The target is the COX assembly mitochondrial protein from Zoopagales.

Target sequence: MHTLTRQEEEQLLTEFQKRARKHCDPAIKAFADCATGRTVSVIWACRPLQREMNACLKSYGESGELERMKLELLRQKRARAAAASQASTAETRSE

Starting binder: SEEEMLEFIDFMIEFLKDMGEQYPDAIDKKELENAIKELKEAKKDLRDGYKKGKDKSEIKKKFDKLLKNFSNFFQKLLKKMLEQRKKDQQ

Computed backbone of the complex, before any changes:
């Protein structure tokens, strides 16, 4: 059976989210620096930076990266299963 | 003004949703959902109060209390966001 377990899906999502944050880090930092220490003024002072950060994260979510990561993990599981089957066959010896 | 109060609430809801999607380990999911629910209820109450012609000073007082409660929460979440950035760089 070559499907993702619940644990694997959770780990994959965690790694995907980390990649998204790294990709969008300049936008995230810009918003956070602007918003730190502000109250109501954040909505007019930092709103463009918030929108830029959100646009970056949304674009990354729509990039297909998570689906590519899922397909790659499935490919690796199939390769490990095939290698394990071949190794078991190769372990048979006449001596 | 009413517009500014509603814009603040919308901004905070959007921010909390972003935090939940991108920083699931930095904030408790139930705490996040409760905060969003509280903000949505406050938005409805504020909008209904203005529509019904309630005392504007009383609406302002309720909003100021909401602002004070969520201002510290917002700054704590920004700090967690910046801390996660440092972890992500390692």
């Amino acid at each position: 059976m070559h499907t993702l377990t619940r644990q694997e899906e959770e780990q994959l999502l965690t790694e995907f989210q980390k990649r998204a944050r790294k990709h969008c880090d300049p936008a995230i930092k810009a918003f956070a620096d602007c918003a730190t220490g502000r109250t109501v003024s954040v909505i007019w002072a930092c709103r463009p930076l918030q929108r830029e950060m959100n646009a970056c994260l949304k674009s990354y979510g729509e990039s297909g990266e998570l689906e590519r990561m899922k397909l790659e993990l499935l490919r690796q599981k199939r390769a490990r299963a095939a290698a394990a089957s071949q190794a078991s066959t190769a372990e048979t010896r006449s001596e | 003004s009413e517009e500014e109060m509603l814009e603040f609430i919308d901004f905070m809801i959007e921010f909390l949703k972003d935090m939940g999607e991108q920083y699931p380990d930095a904030i408790d999911k139930k705490e996040l959902e409760n905060a969003i629910k509280e903000l949505k209820e406050a938005k409805k109450d504020l909008r209904d109060g203005y529509k019904k012609g309630k005392d504007k000073s009383e609406i302002k007082k309720k909003f100021d209390k909401l602002l004070k409660n969520f201002s510290n929460f917002f700054q704590k979440l920004l700090k967690k966001m910046l801390e996660q950035r440092k972890k992500d760089q390692q």

However plausible they seem, all structures and binding effects here are computed predictions, not measurements.

Problem: In the binder, E21 (helix 1) makes a backbone hydrogen bond to target Q17, and L82 (helix 3) rests against target A32. How does a mutant with E21→M and L82→E compare with the starting design, our first incumbent?

Solution: It scores about level, so the incumbent stays. M21 keeps the bond, which needs no particular side chain. E82 lets go of A32 and binder L78 loses target F31, suggesting that these contacts are dispensable here.

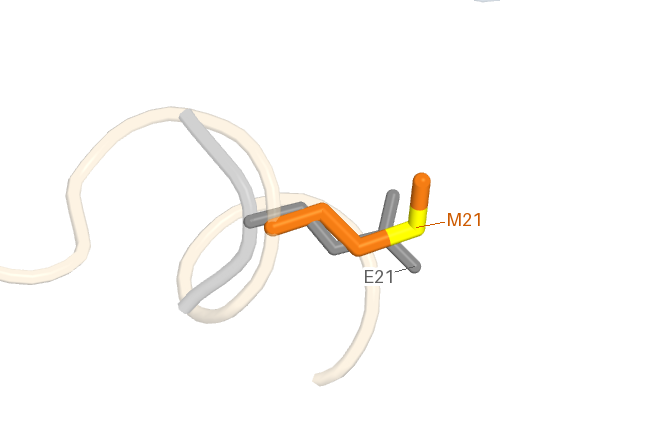
E21→M has no target residue near enough to draw; close-ups show old side chains in gray, new ones in orange and target residues in blue. Each close-up shows one of several predicted models, with close polar atoms joined by dashes; a bond that most other predictions lack is treated as absent in the text.

Problem: Binder R85, on helix 3, lies against target K29 and forms a salt bridge with target D25. What follows from R85→I together with E21→D, at the backbone link to target Q17?

Solution: The mutant scores below the incumbent. D21 preserves the backbone bond. I85 touches target D25, I28 and K29 but has no charge to pair with D25, a loss the added packing may not repay.

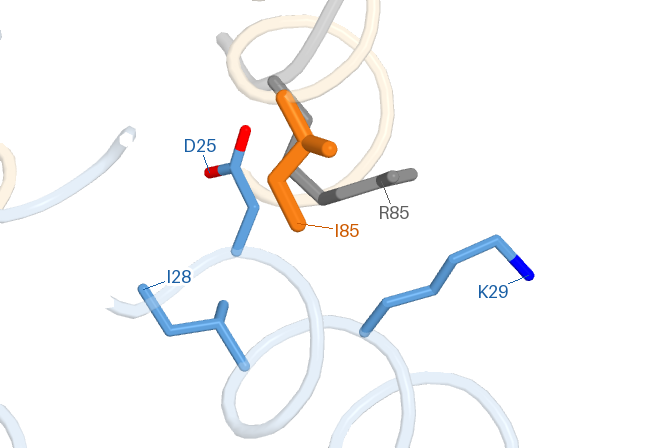
R85→I is shown with target D25, I28 and K29.

Problem: Binder L82 contacts target A32, while D88, near the end of helix 3, forms a salt bridge with target R21. How do L82→Y and D88→Q fare?

Solution: Together they score below the incumbent. Y82 adds hydrogen bonds to target A32, D33 and T36, but Q88 offers R21 only a neutral hydrogen bond, and binder Q84 loses R21. Weakening the hold on this arginine may outweigh the gains.

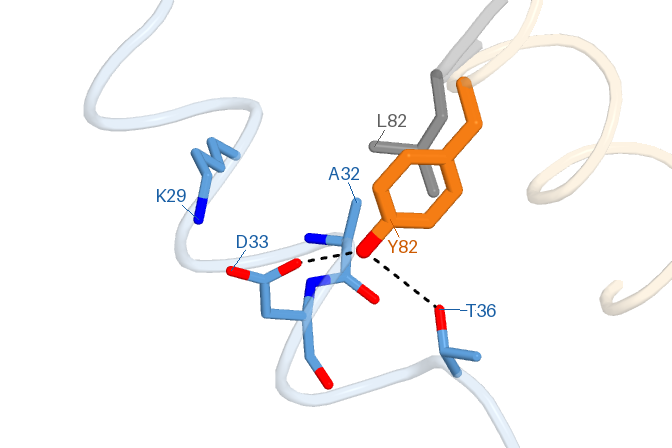
L82→Y appears beside target K29, A32, D33 and T36.

Problem: Along binder helix 3, S71 grazes target T39, M81 meets target I28 and M53, and R85 and D88 pair with target D25 and R21. What about S71→E, M81→Y, R85→T and D88→E?

Solution: This mutant scores far below the incumbent, and the prediction cannot place it reliably on the target. Removing R85's charge and enlarging residue 81 are possible causes, but no contacts are available to check either idea.

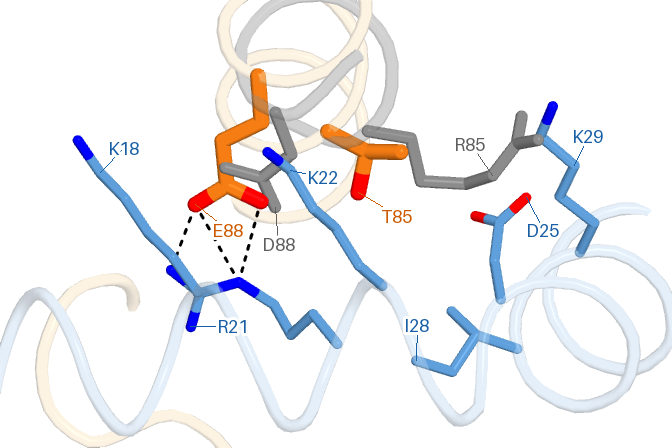
D88→E and R85→T are drawn with target residues including R21, D25 and K29.

Problem: On binder helix 1, F11 sits against target F31, V42 and Q50, and D25 has no lasting target contact. What do F11→M and D25→E do?

Solution: The mutant scores above the incumbent and replaces it. The binder repositions, bringing M11 and M12 against target I43 and F8 against target W44. E25 reaches target Q17 and forms a salt bridge with target R21. Glutamate's extra length and methionine's flexibility may both help.

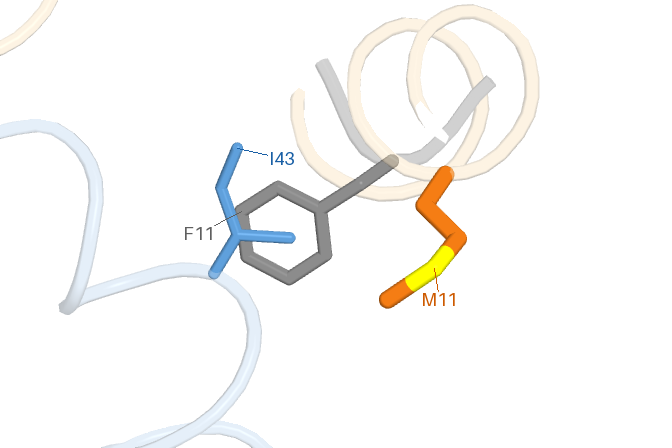
F11→M is shown near target I43, with the old binder overlaid on the new pose.

Problem: Binder Y23 (helix 1) leans on target R21 and I28, and L78 covers target A32 and A35. Where do Y23→Q and L78→M leave the design?

Solution: It scores roughly even with the incumbent, which remains. Q23 only brushes the target, so the ring seems inessential. M78 covers the same alanines, probably because it preserves leucine's nonpolar bulk.

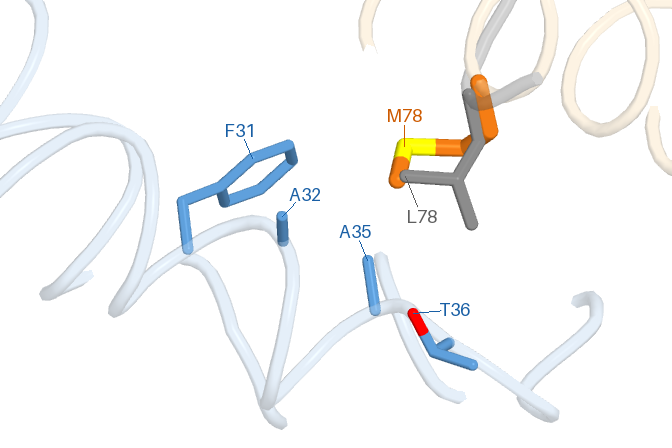
L78→M is seen with target F31, A32, A35 and T36.

Problem: Binder F8 (helix 1) touches target V40, I43 and W44, and L67 (helix 3) also touches V40. What is the effect of F8→L with L67→D?

Solution: The mutant scores on a par with the incumbent and is not adopted. L8 retains only W44, while D67 stays beside V40. Binder F70 now reaches V40 too, perhaps making up for the lost hydrophobic cover.

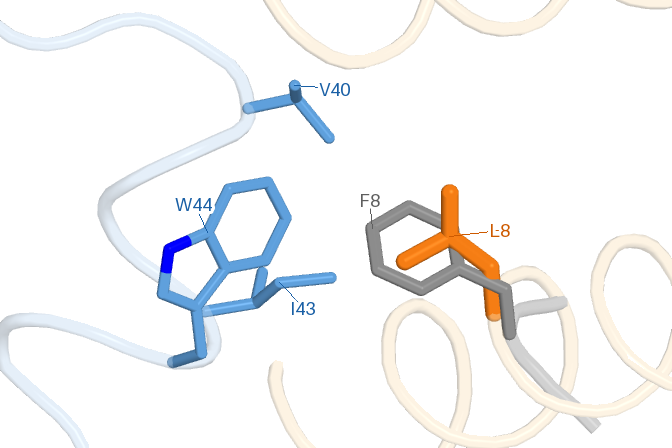
F8→L is drawn beside target V40, I43 and W44.

Problem: Binder D18 (helix 1) and E25 form salt bridges with target R47 and R21, respectively. On helix 3, Q75 hydrogen-bonds to the backbone of target R38, and Q84 touches R21. How do D18→F, E25→H, Q75→N and Q84→Y perform?

Solution: They score below the incumbent. In an altered pose, F18 finds target M53 and L57, a suitably nonpolar patch, but H25, N75 and Y84 all disengage. Those losses probably matter, though their shares cannot be separated.

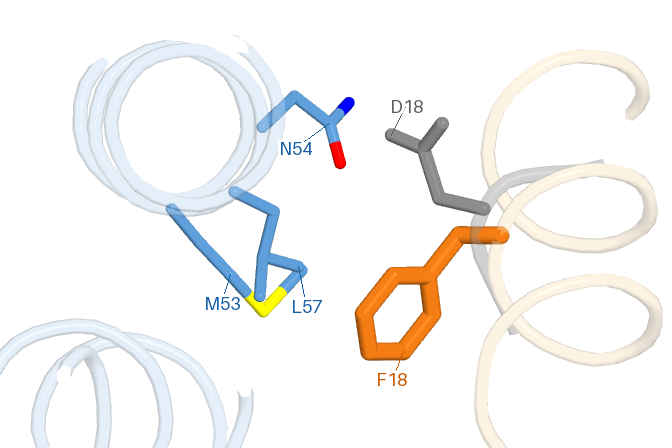
D18→F appears with target M53, N54 and L57, the old binder superimposed on the new pose.

Problem: Binder M11 touches target I43, and its helix 1 neighbour F15 contacts target F31, V42, I43 and Q50. Binder D18 and D88 pair with target R47 and R21. What comes of M11→E, F15→M, D18→Y and D88→Y?

Solution: The result scores below the incumbent. As the binder moves, E11 pairs with target R47 and R51, M15 meets target F31, Q50 and M53, and Y18 lies along target N54, L57 and K58. Y88 touches R21 without a salt bridge. The new charge pairs may not offset that loss and the reduced cover on V42 and I43.

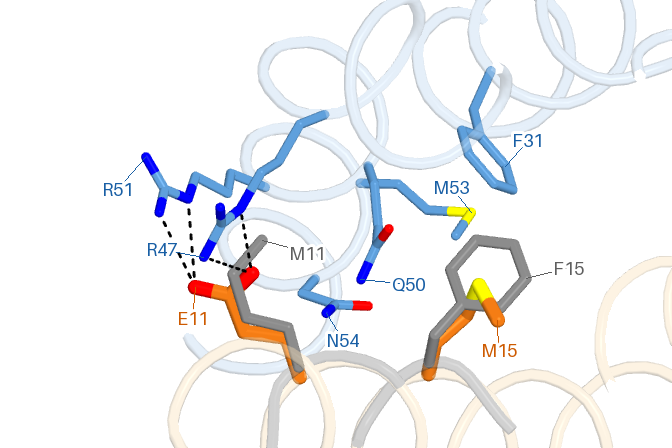
F15→M and M11→E are shown with target residues including F31, R47 and R51, the old binder overlaid on the new pose.

Problem: On binder helix 3, F74 nestles against target F31, A35 and V42, and L78 against target A32 and A35. How does the pair F74→H and L78→K score?

Solution: It scores below the incumbent. H74 keeps only V42, and K78 only A35. A polar ring and a charged chain are likely poor partners for this hydrophobic surface.

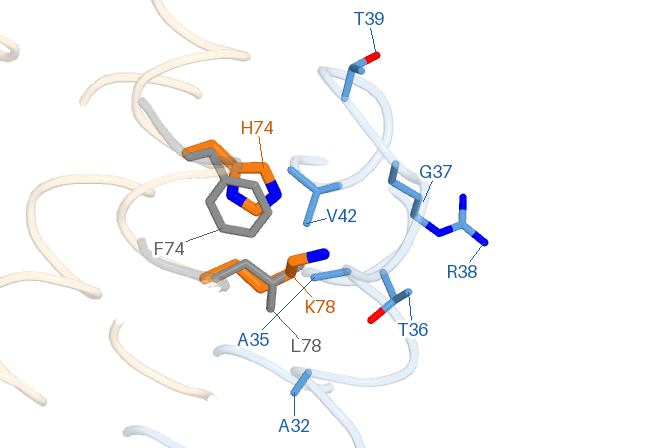
F74→H and L78→K are drawn with target residues including A32, A35 and V42.

Problem: Binder E25 touches target Q17 and pairs with target R21, while L78 covers target A32 and A35. What happens with E25→Q and L78→S?

Solution: The incumbent scores above this mutant. Q25 hydrogen-bonds to Q17 and R21 but cannot form a salt bridge, and little S78 hardly reaches the alanines. Either could be costly. With methionine tolerated and lysine and serine in lower-scoring mutants, position 78 seems to favor nonpolar bulk.

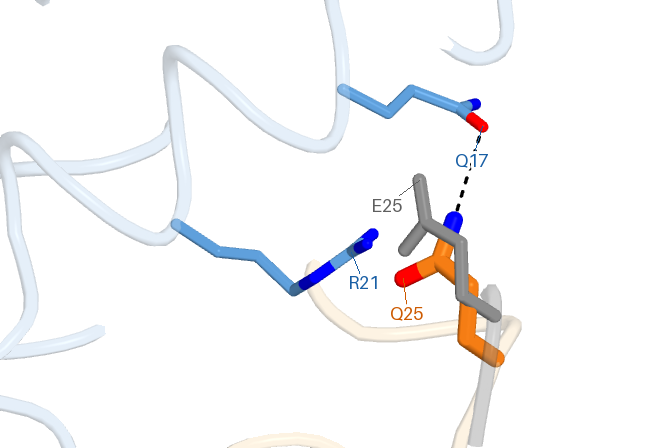
E25→Q is seen beside target Q17 and R21.

Problem: Binder Y23 rests on target R21 and I28, and D88 pairs with that same arginine. What do Y23→H and D88→G bring?

Solution: The mutant scores below the incumbent. H23 turns to target M53 and L57, and G88 makes no lasting contact. Since glutamine was tolerated at 23, suspicion falls more on glycine, which removes a salt bridge and tends to loosen helices.

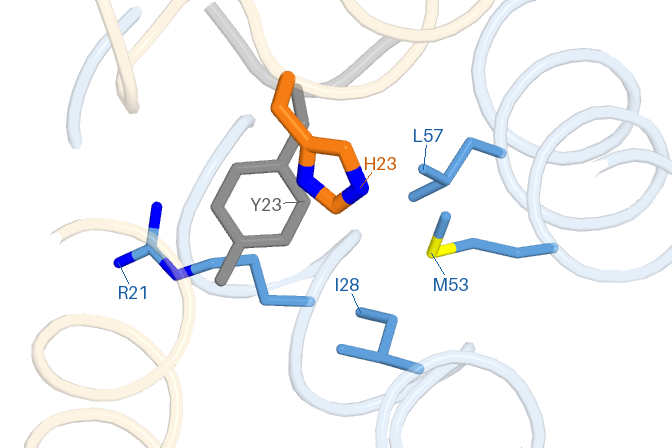
Y23→H is shown among target R21, I28, M53 and L57.

Problem: Binder F70, on helix 3, touches target I43. Binder R85 pairs with target D25 and lies against target I28 and K29. How do F70→L and R85→K compare?

Solution: They score far below the incumbent. K85 keeps arginine's partners, salt bridge included, but L70 falls out of contact. Binder Q22 and Y23 also lose target K58 and I28, respectively. The smaller residue at 70 may unsettle the fit, but the contacts do not fully explain so large a drop.

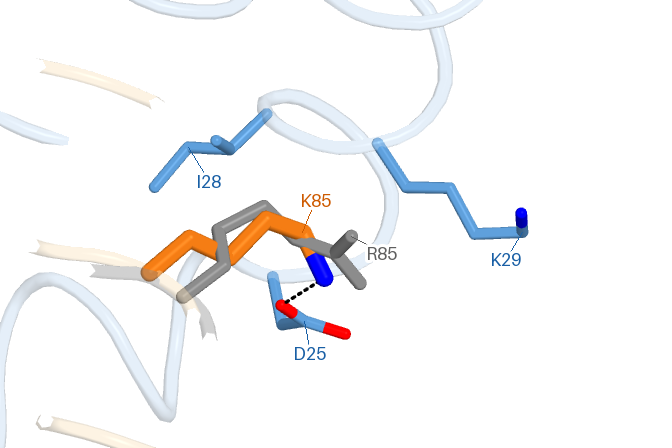
R85→K appears with target D25, I28 and K29.

Problem: On binder helix 1, E4 has no regular partner, M12 touches target I43, and Q22 meets target N54, L57 and K58. Near the binder's end, Q89 skims target D25. What results from E4→V, M12→A, Q22→Y and Q89→N?

Solution: This mutant scores above the incumbent and takes over. In a rearranged pose, Y22 lies against target Q17, A20 and L57, with hydrogen bonds to target R21 and the L57 backbone. Binder E7 gains a salt bridge with target R51. V4 and N89 hardly engage and A12 loses contact, so tyrosine's mix of ring and hydroxyl is a plausible, unproven source of the gain.

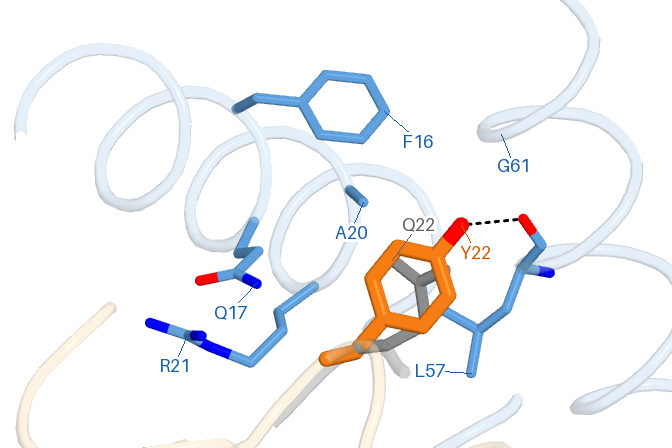
Q22→Y is drawn with target residues including Q17, A20, R21 and L57, the old binder superimposed on the new pose.

Problem: On binder helix 1, V4 just brushes target I43, and K17 has no consistent target contact. What do V4→I and K17→N do?

Solution: The mutant scores about the same, leaving the incumbent in place. I4 still only grazes I43 and N17 finds no partner, so both probably lie outside the working interface.

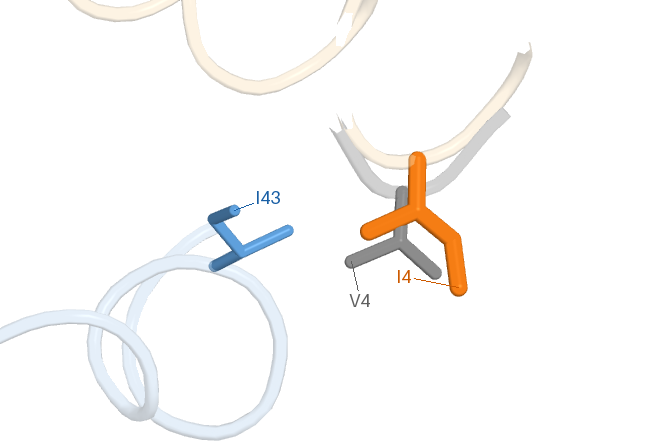
V4→I is shown near target I43.

Problem: Binder D18 now hydrogen-bonds to target N54 and touches target L57, while P24 (helix 1) rests against target Q17. How do D18→M and P24→S fare?

Solution: They score above the incumbent and are kept. M18 lies against target M53 and L57, and S24 hydrogen-bonds to Q17, including through its backbone. Both look like good chemical matches. Phenylalanine at 18 reached the same patch in a lower-scoring mutant with other changes, so covering it is no guarantee.

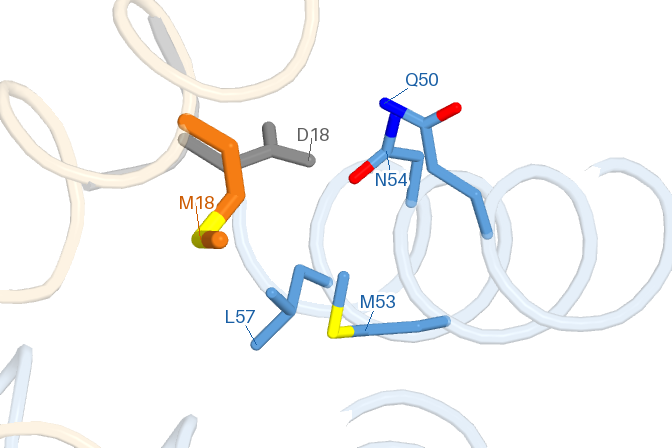
D18→M is seen with target Q50, M53, N54 and L57.

This last mutant is the best overall and scores far above the start, with a confidently predicted interface. It carries E4→V, F11→M, M12→A, D18→M, Q22→Y, P24→S, D25→E and Q89→N.

Final binder: SEEVMLEFIDMAIEFLKMMGEYYSEAIDKKELENAIKELKEAKKDLRDGYKKGKDKSEIKKKFDKLLKNFSNFFQKLLKKMLEQRKKDNQ

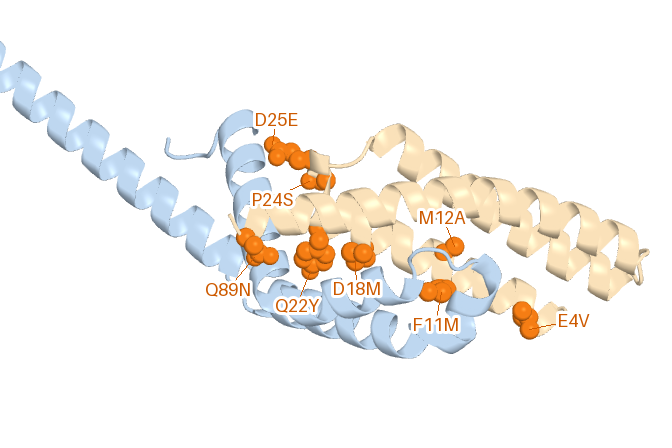
The final complex shows the target in pale blue, the binder in pale orange and the changed side chains as orange spheres.

The predictions favor a nonpolar core on helices 1 and 3, although no change was tested alone. Binder M11, F15, F74 and L78 cover the target surface around F31, A35 and V42, while binder M18 and Y22 meet the patch around target L57.

Around that core, they favor complementary polar groups: binder R85 for target D25, D88 for target R21, and E7 and E14 for target R47. Binder Q75 bonds to the target backbone around G37, and S24 to target Q17. Glutamate also looks useful at binder position 25, though it finally bonds to target T14 instead of R21.

The predictions discourage polar replacements at binder positions 74 and 78, removing the charges at 85 and 88, and the pairing of F70→L with R85→K. Binder positions 4, 17 and 21 appear more forgiving.